A nanobody against a YCII-related domain-containing protein from Bacillota

How does a binder cover a surface that is both greasy and charged? The site on this target, a YCII-related domain-containing protein from Bacillota, set tryptophan, valine and leucine among lysines along a helical stretch, with an acidic tail nearby. Nonpolar groups tend to gain from leaving water, while charges pay for it unless they find a partner.

The target sequence was: MKHYLVKFERTDLKRWKKYVVPHVLYLKKLIKQGHLIVSGPTVNARKDKKEAYLIFKVKNRNVLMTLLEKDPFWYKGLISNYTIEEWKPLFGNLDQLTNEEFNNE

The starting nanobody was: QLQLVESGGGLVQPGGSLRLSCEASGFSLFRKFVYWYRQAPGKQRELVAFIYGGGFPEYADSVKGRFTISRDNAKNTVYLQMNSLRPEDTAIYYCVTDIDKGGDFALYWGKGTPVTVSS

Co-folded model of the target and the binder:
Amino acid sequence: MKHYLVKFERTDLKRWKKYVVPHVLYLKKLIKQGHLIVSGPTVNARKDKKEAYLIFKVKNRNVLMTLLEKDPFWYKGLISNYTIEEWKPLFGNLDQLTNEEFNNE
Amino acid sequence: QLQLVESGGGLVQPGGSLRLSCEASGFSLFRKFVYWYRQAPGKQRELVAFIYGGGFPEYADSVKGRFTISRDNAKNTVYLQMNSLRPEDTAIYYCVTDIDKGGDFALYWGKGTPVTVSS
Repeated sequence: MKHYLVKFERTDLKRWKKYVVPHVLYLKKLIKQGHLIVSGPTVNARKDKKEAYLIFKVKNRNVLMTLLEKDPFWYKGLISNYTIEEWKPLFGNLDQLTNEEFNNE
Repeated sequence: QLQLVESGGGLVQPGGSLRLSCEASGFSLFRKFVYWYRQAPGKQRELVAFIYGGGFPEYADSVKGRFTISRDNAKNTVYLQMNSLRPEDTAIYYCVTDIDKGGDFALYWGKGTPVTVSS
């Protein structure tokens, strides 16, 4: 299994209301499946651009792209730019983010 | 016995305020997305606001600056403070969360609380 750091950028701030809920439901499915480890927006996003980071754990980049393309934000054309980097999580407390016992209250 | 119970709706004059409450029972709202939707007569349901945890509220443009969503985790309750109400805000307001249905997540709706803004 490989880890990928993904960044989404959106500049279409009008259509997001139609697709944000389907987007959240899709991401929660990916978390349940163990593919998505964490997702969240940047705190100080510009008024004309919204950004989010996602950390994936999947077999390879082809599997990652298959999952990204099924995101409502992606196939509805709301992602204006994205980046993907494979990375190695060496240090940290990643188990706190994925501890289902602590997060399933 | 999972329940979302909205309260605080009613009749109010334009420019007035109401505070809607959504209390969950049978499950915790801790670390859940909670959404407020509304449906005006003859219209489709529309997203008004949502919140995750104690932060990251988002608002529809039509209510931004007038409505505030907040959460009290100790009371397992989410609030929608509605200020500067307009006749266009007349709708049934629904508290909504998402639940796991066999690996897919689906919306779970409260019964709704009616809000009427008229002179």

All structures and binding changes came from a predictive model, and none was measured. Residues were numbered sequentially along each chain, without an antibody scheme. Each trial made one mutation in the incumbent, the best design so far, and only a variant that scored above it took its place.

Trial 1 made F105D in the binder's CDR3 loop, where phenylalanine lay against the target's L25, K28 and K29. The variant scored below the incumbent. Aspartate formed salt bridges with target K28 and K32, but these apparently could not repay the loss of a ring covering leucine and the lysines' hydrocarbon stems.

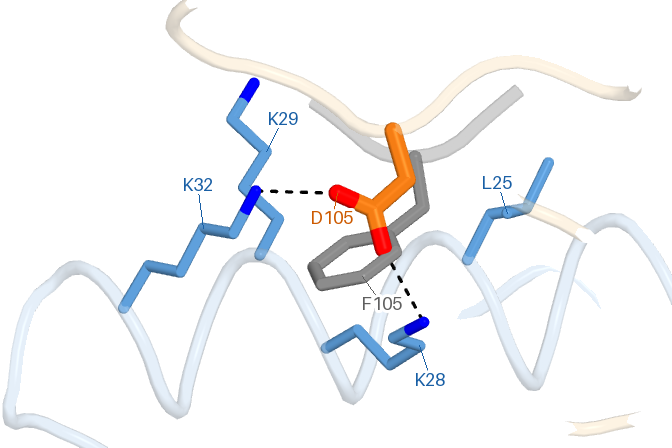
Binder mutation F105D, with the old side chain in gray, the new one in orange, and target L25, K28, K29 and K32 in blue. Here and below, any dashes link polar atoms that lie close in one sampled model; the text follows the consensus of the predictions, so the two can differ.

Trial 2 moved next door with D104Q, replacing an aspartate that formed a salt bridge with target K29. Predicted affinity decreased. The neutral glutamine found no lasting partner, and binder F105 slipped off target L25, suggesting that the charge pair also helped position the loop.

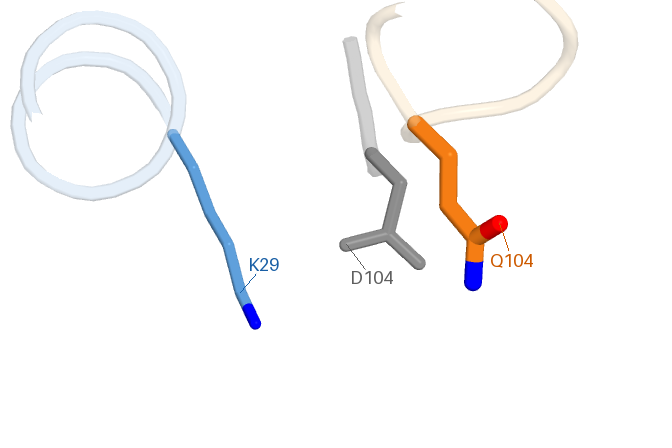
Binder mutation D104Q beside target K29.

Trial 3, D104Y, exchanged the same partner of target K29 for tyrosine. It came out far behind in the prediction. Tyrosine made no stable contact either, and binder F105 traded target L25 for target K32. Both replacements removed the charge, and the bulkier one may have disturbed the loop more.

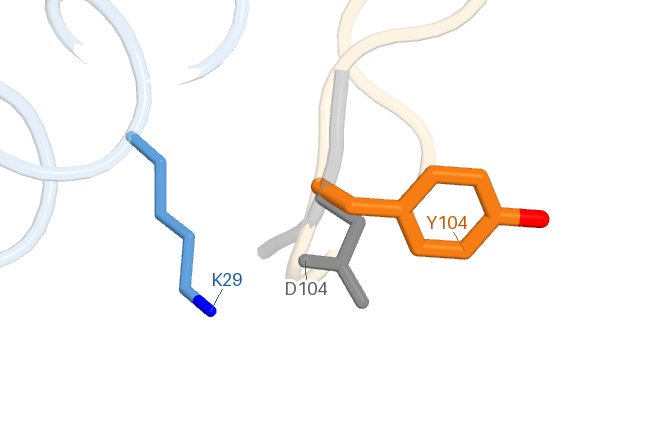
Binder mutation D104Y beside target K29.

Trial 4 made Y59M in CDR2, at a tyrosine that only grazed target W16. The prediction was essentially unchanged, so tyrosine stayed. Methionine grazed W16 too, and so marginal a contact probably had little to give or lose.

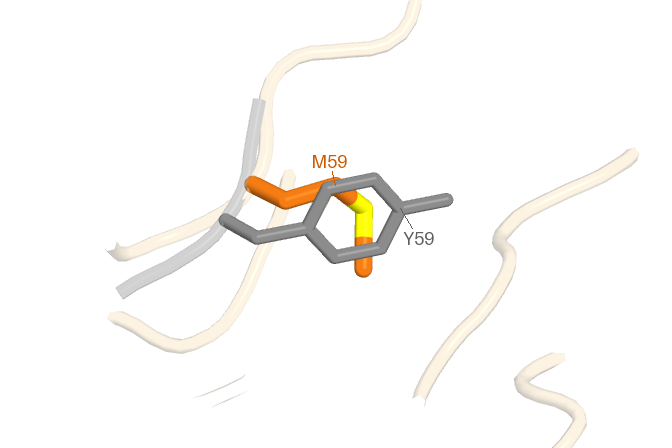
Binder mutation Y59M, with no target residue near enough to be drawn.

Trial 5 returned to CDR3 with D98G. This aspartate rested against target L25 and K28 and paired with the lysine's charge. The variant was far less likely to bind, by the model, which could not place it reliably on the target. Glycine offers neither charge nor side-chain packing, and its flexibility may also have loosened the loop.

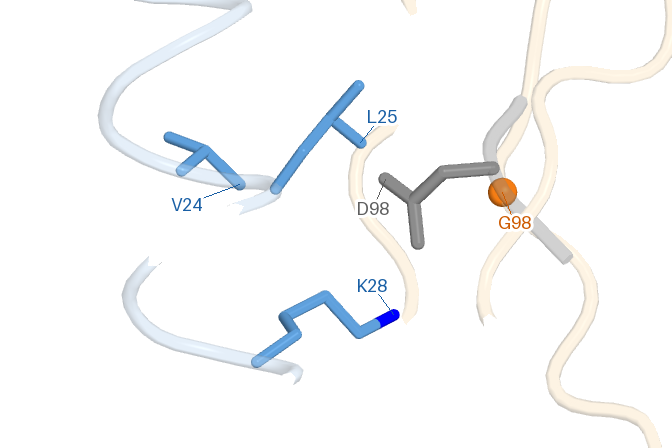
Binder mutation D98G, laid onto the earlier design's pose, with target V24, L25 and K28.

Trial 6, F105L, put leucine in place of the ring that covered target L25, K28 and K29. It scored far below the incumbent, and no trustworthy binding arrangement emerged. Hydrophobicity alone seemed insufficient, pointing to a need for the ring's broad, flat shape. The contacts did not explain why leucine fared worse than aspartate had.

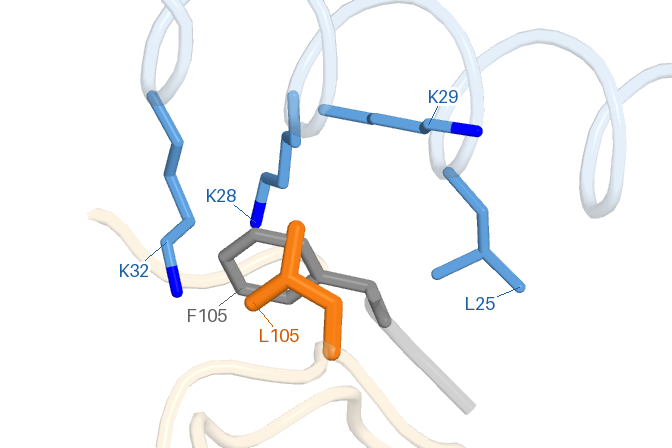
Binder mutation F105L among target L25, K28, K29 and K32.

Trial 7 made D100E, lengthening a CDR3 acid that paired with target K32. The two designs came out about level, and aspartate was retained. Glutamate preserved the salt bridge and also leaned on the lysine, so this position appeared to accept its negative charge at either length.

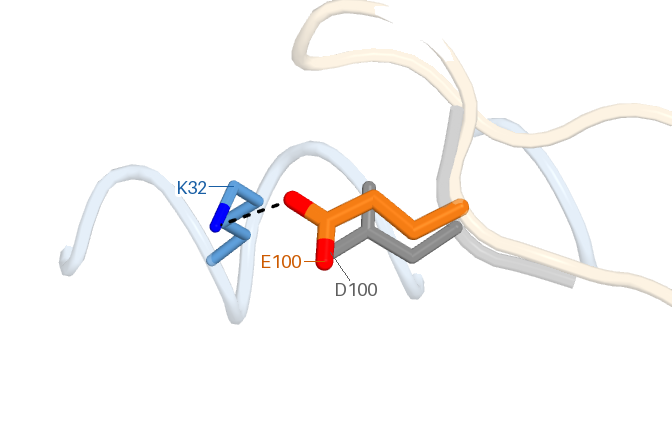
Binder mutation D100E beside target K32.

Trial 8 made E58Q in CDR2, where glutamate sat against target W16. Predicted affinity increased, and the variant became the incumbent. Glutamine kept the W16 contact, while binder F33 reached target K28 and binder A60 reached target K17. A neutral amide may have been cheaper than a charge to shield from water beside tryptophan, at least in this pose.

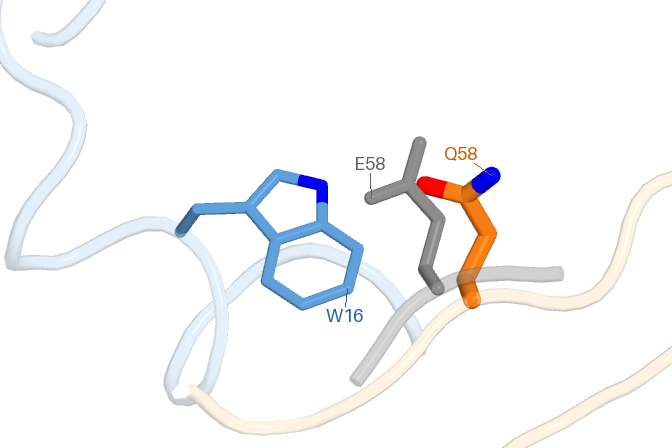
Binder mutation E58Q beside target W16.

Trial 9 repeated F105D on the new incumbent, whose ring touched target L25, K28, K29 and K32. The mutation was expected to hurt greatly. Aspartate again bridged to target K28 and K32, but of the ring's packing it kept only that on K28. Once more, added charge pairs seemed a poor trade for nonpolar coverage.

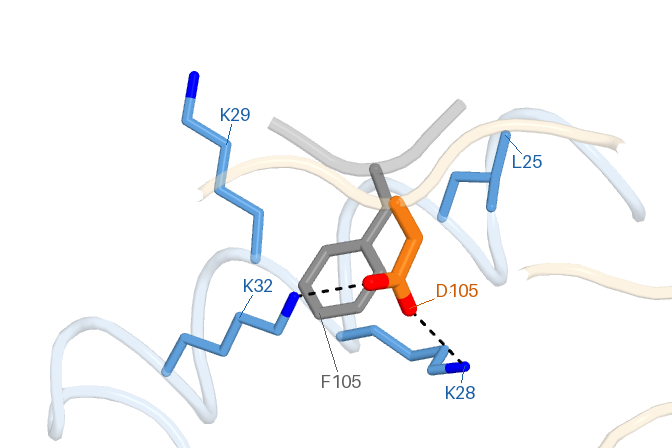
Binder mutation F105D among target L25, K28, K29 and K32.

Trial 10 made Y52S in CDR2, at a tyrosine hydrogen-bonded to E100 in the target's tail. It came out ahead in the prediction and was carried forward with E58Q. Serine had no consistent contact of its own, but the binder shifted: its L47 met target W16, and its G54 backbone formed hydrogen bonds with target T98 and N99. Removing the large ring probably let the nanobody settle differently.

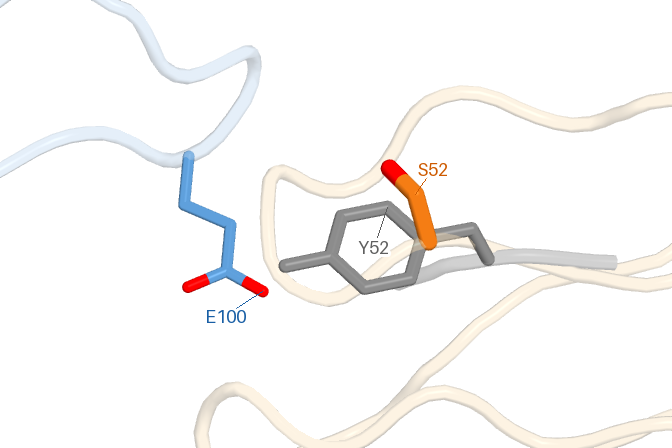
Binder mutation Y52S near target E100.

Trial 11, Y35V, shortened a CDR1 residue that pressed on target V21. Predicted affinity decreased sharply. Valine scarcely reached V21, the binder moved, and its framework residues Y37 and L47 lost V21 as well. The tyrosine likely supported a whole cluster around that small hydrophobic knob.

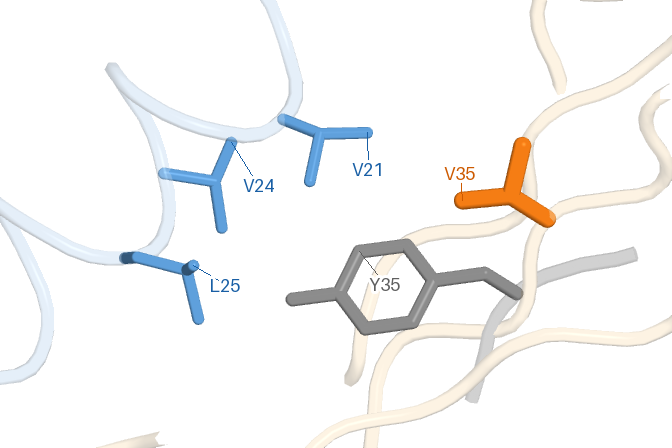
Binder mutation Y35V with target V21, V24 and L25.

Trial 12 made D98E, extending the aspartate that touched target L25 and formed a salt bridge with target K28. The variant scored below the incumbent. Glutamate kept both interactions, so the local contacts did not explain the result. Binder R31 did lose target F102, and the extra methylene may have strained a close fit.

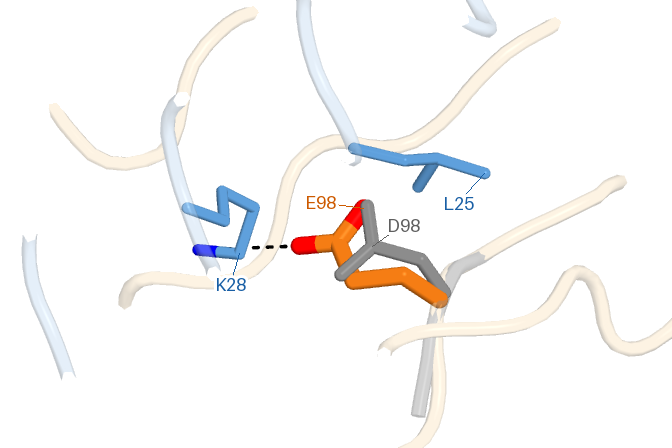
Binder mutation D98E with target L25 and K28.

Trial 13 made L107V in CDR3, where leucine spanned target V21 and L25. By the model, binding became much less likely. Valine only brushed those residues, the pose changed, and binder E46 lost a salt bridge with target K17. Since both side chains are nonpolar, reach was the probable difference.

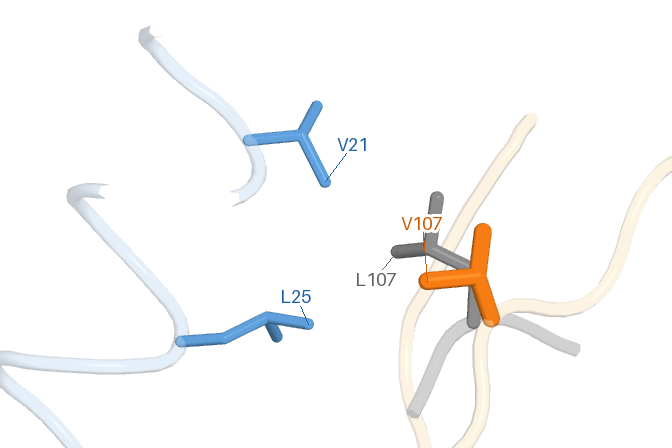
Binder mutation L107V with target V21 and L25.

Trial 14, F56Y, added a hydroxyl to a CDR2 ring lying on target T98 and N99. Predicted affinity hardly moved, and the incumbent stood. Tyrosine held no persistent contact, and binder G54 lost its hydrogen bond to T98, which suggested that these interactions contributed little.

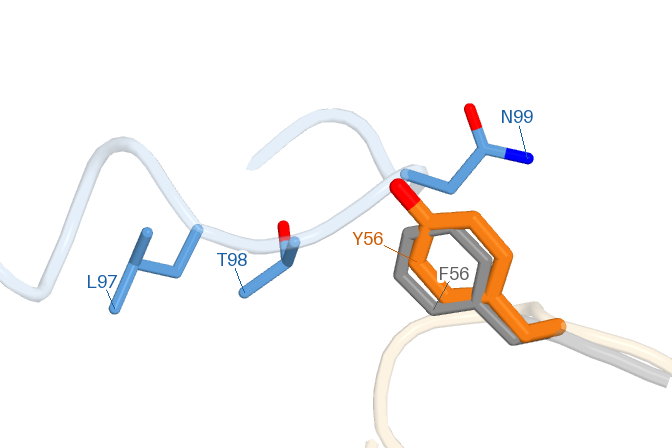
Binder mutation F56Y near target L97, T98 and N99.

Trial 15 made Q58E, restoring the acid where glutamine touched target W16. The result was a near tie, and glutamine stayed. Glutamate still touched W16, although binder G54 lost its hydrogen bonds to the tail. Glutamine's earlier advantage therefore seemed to depend on context, perhaps on the pose that preceded Y52S.

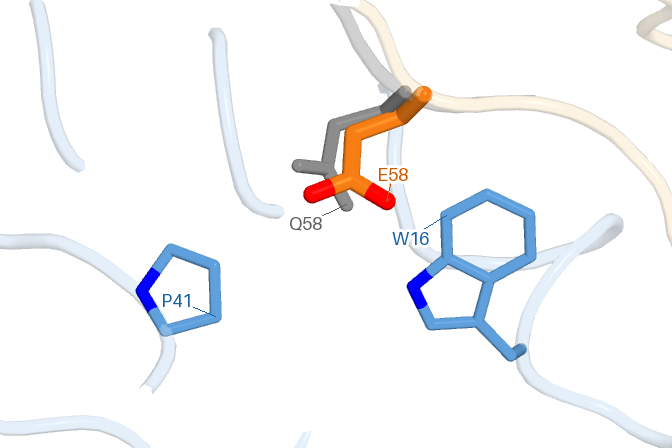
Binder mutation Q58E with target W16 and P41.

Trial 16 made G54N in CDR2, at the glycine whose backbone bonded to target T98 and N99. It scored above the incumbent and replaced it. Asparagine hydrogen-bonded to the backbone of target T98 and E100, lay against target F102, and made a backbone-to-backbone bond with that residue. Binder R31 also gained a hydrogen bond to the backbone of target N99 and a salt bridge with target E101. An amide can both donate and accept hydrogen bonds, which plausibly helped it hold the tail.

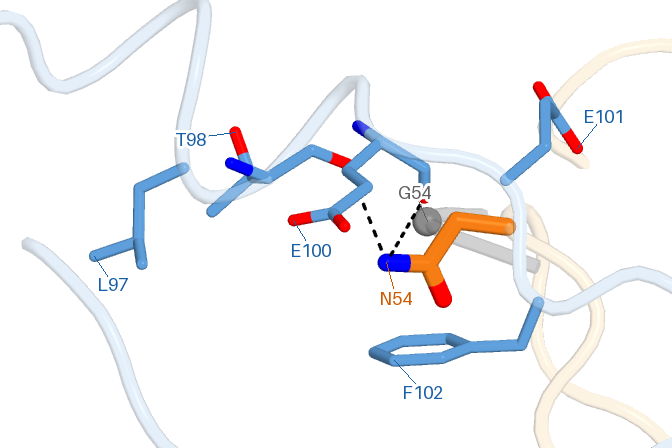
Binder mutation G54N with target L97, T98, E100, E101 and F102.

The best design overall carried E58Q, Y52S and G54N, all in CDR2. It came out far ahead of the start in the prediction, with a confidently modelled interface.

Its sequence was: QLQLVESGGGLVQPGGSLRLSCEASGFSLFRKFVYWYRQAPGKQRELVAFISGNGFPQYADSVKGRFTISRDNAKNTVYLQMNSLRPEDTAIYYCVTDIDKGGDFALYWGKGTPVTVSS

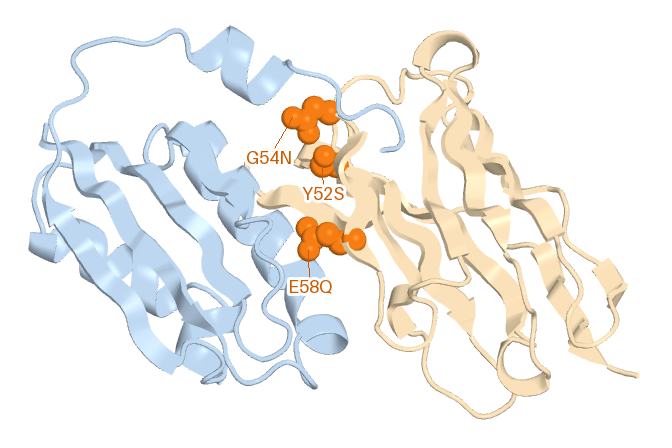
The whole final complex, with the target in pale blue, the binder in pale orange, and side chains that differ from the start as orange spheres.

So what did this target want? The predictions favored large side chains over its helical face: tyrosine at binder position 35 on target V21, leucine at 107 across V21 and L25, and phenylalanine at 105 over L25 and the lysine stems. They also favored acids at binder positions 98, 100 and 104, facing target K28, K32 and K29 respectively. Aspartate did best at 98 and 104, while either acid served at 100.

In CDR2, the predictions preferred a small serine to tyrosine at 52, and an asparagine at 54 that could bond to the tail's backbone. Glutamine at 58 helped in only one setting, and the swaps at 56 and 59 made little difference. The changes to avoid, by the model, were shrinking the side chains on the hydrophobic patch, removing the acids at 98 or 104, and giving up the ring at 105, even in exchange for salt bridges.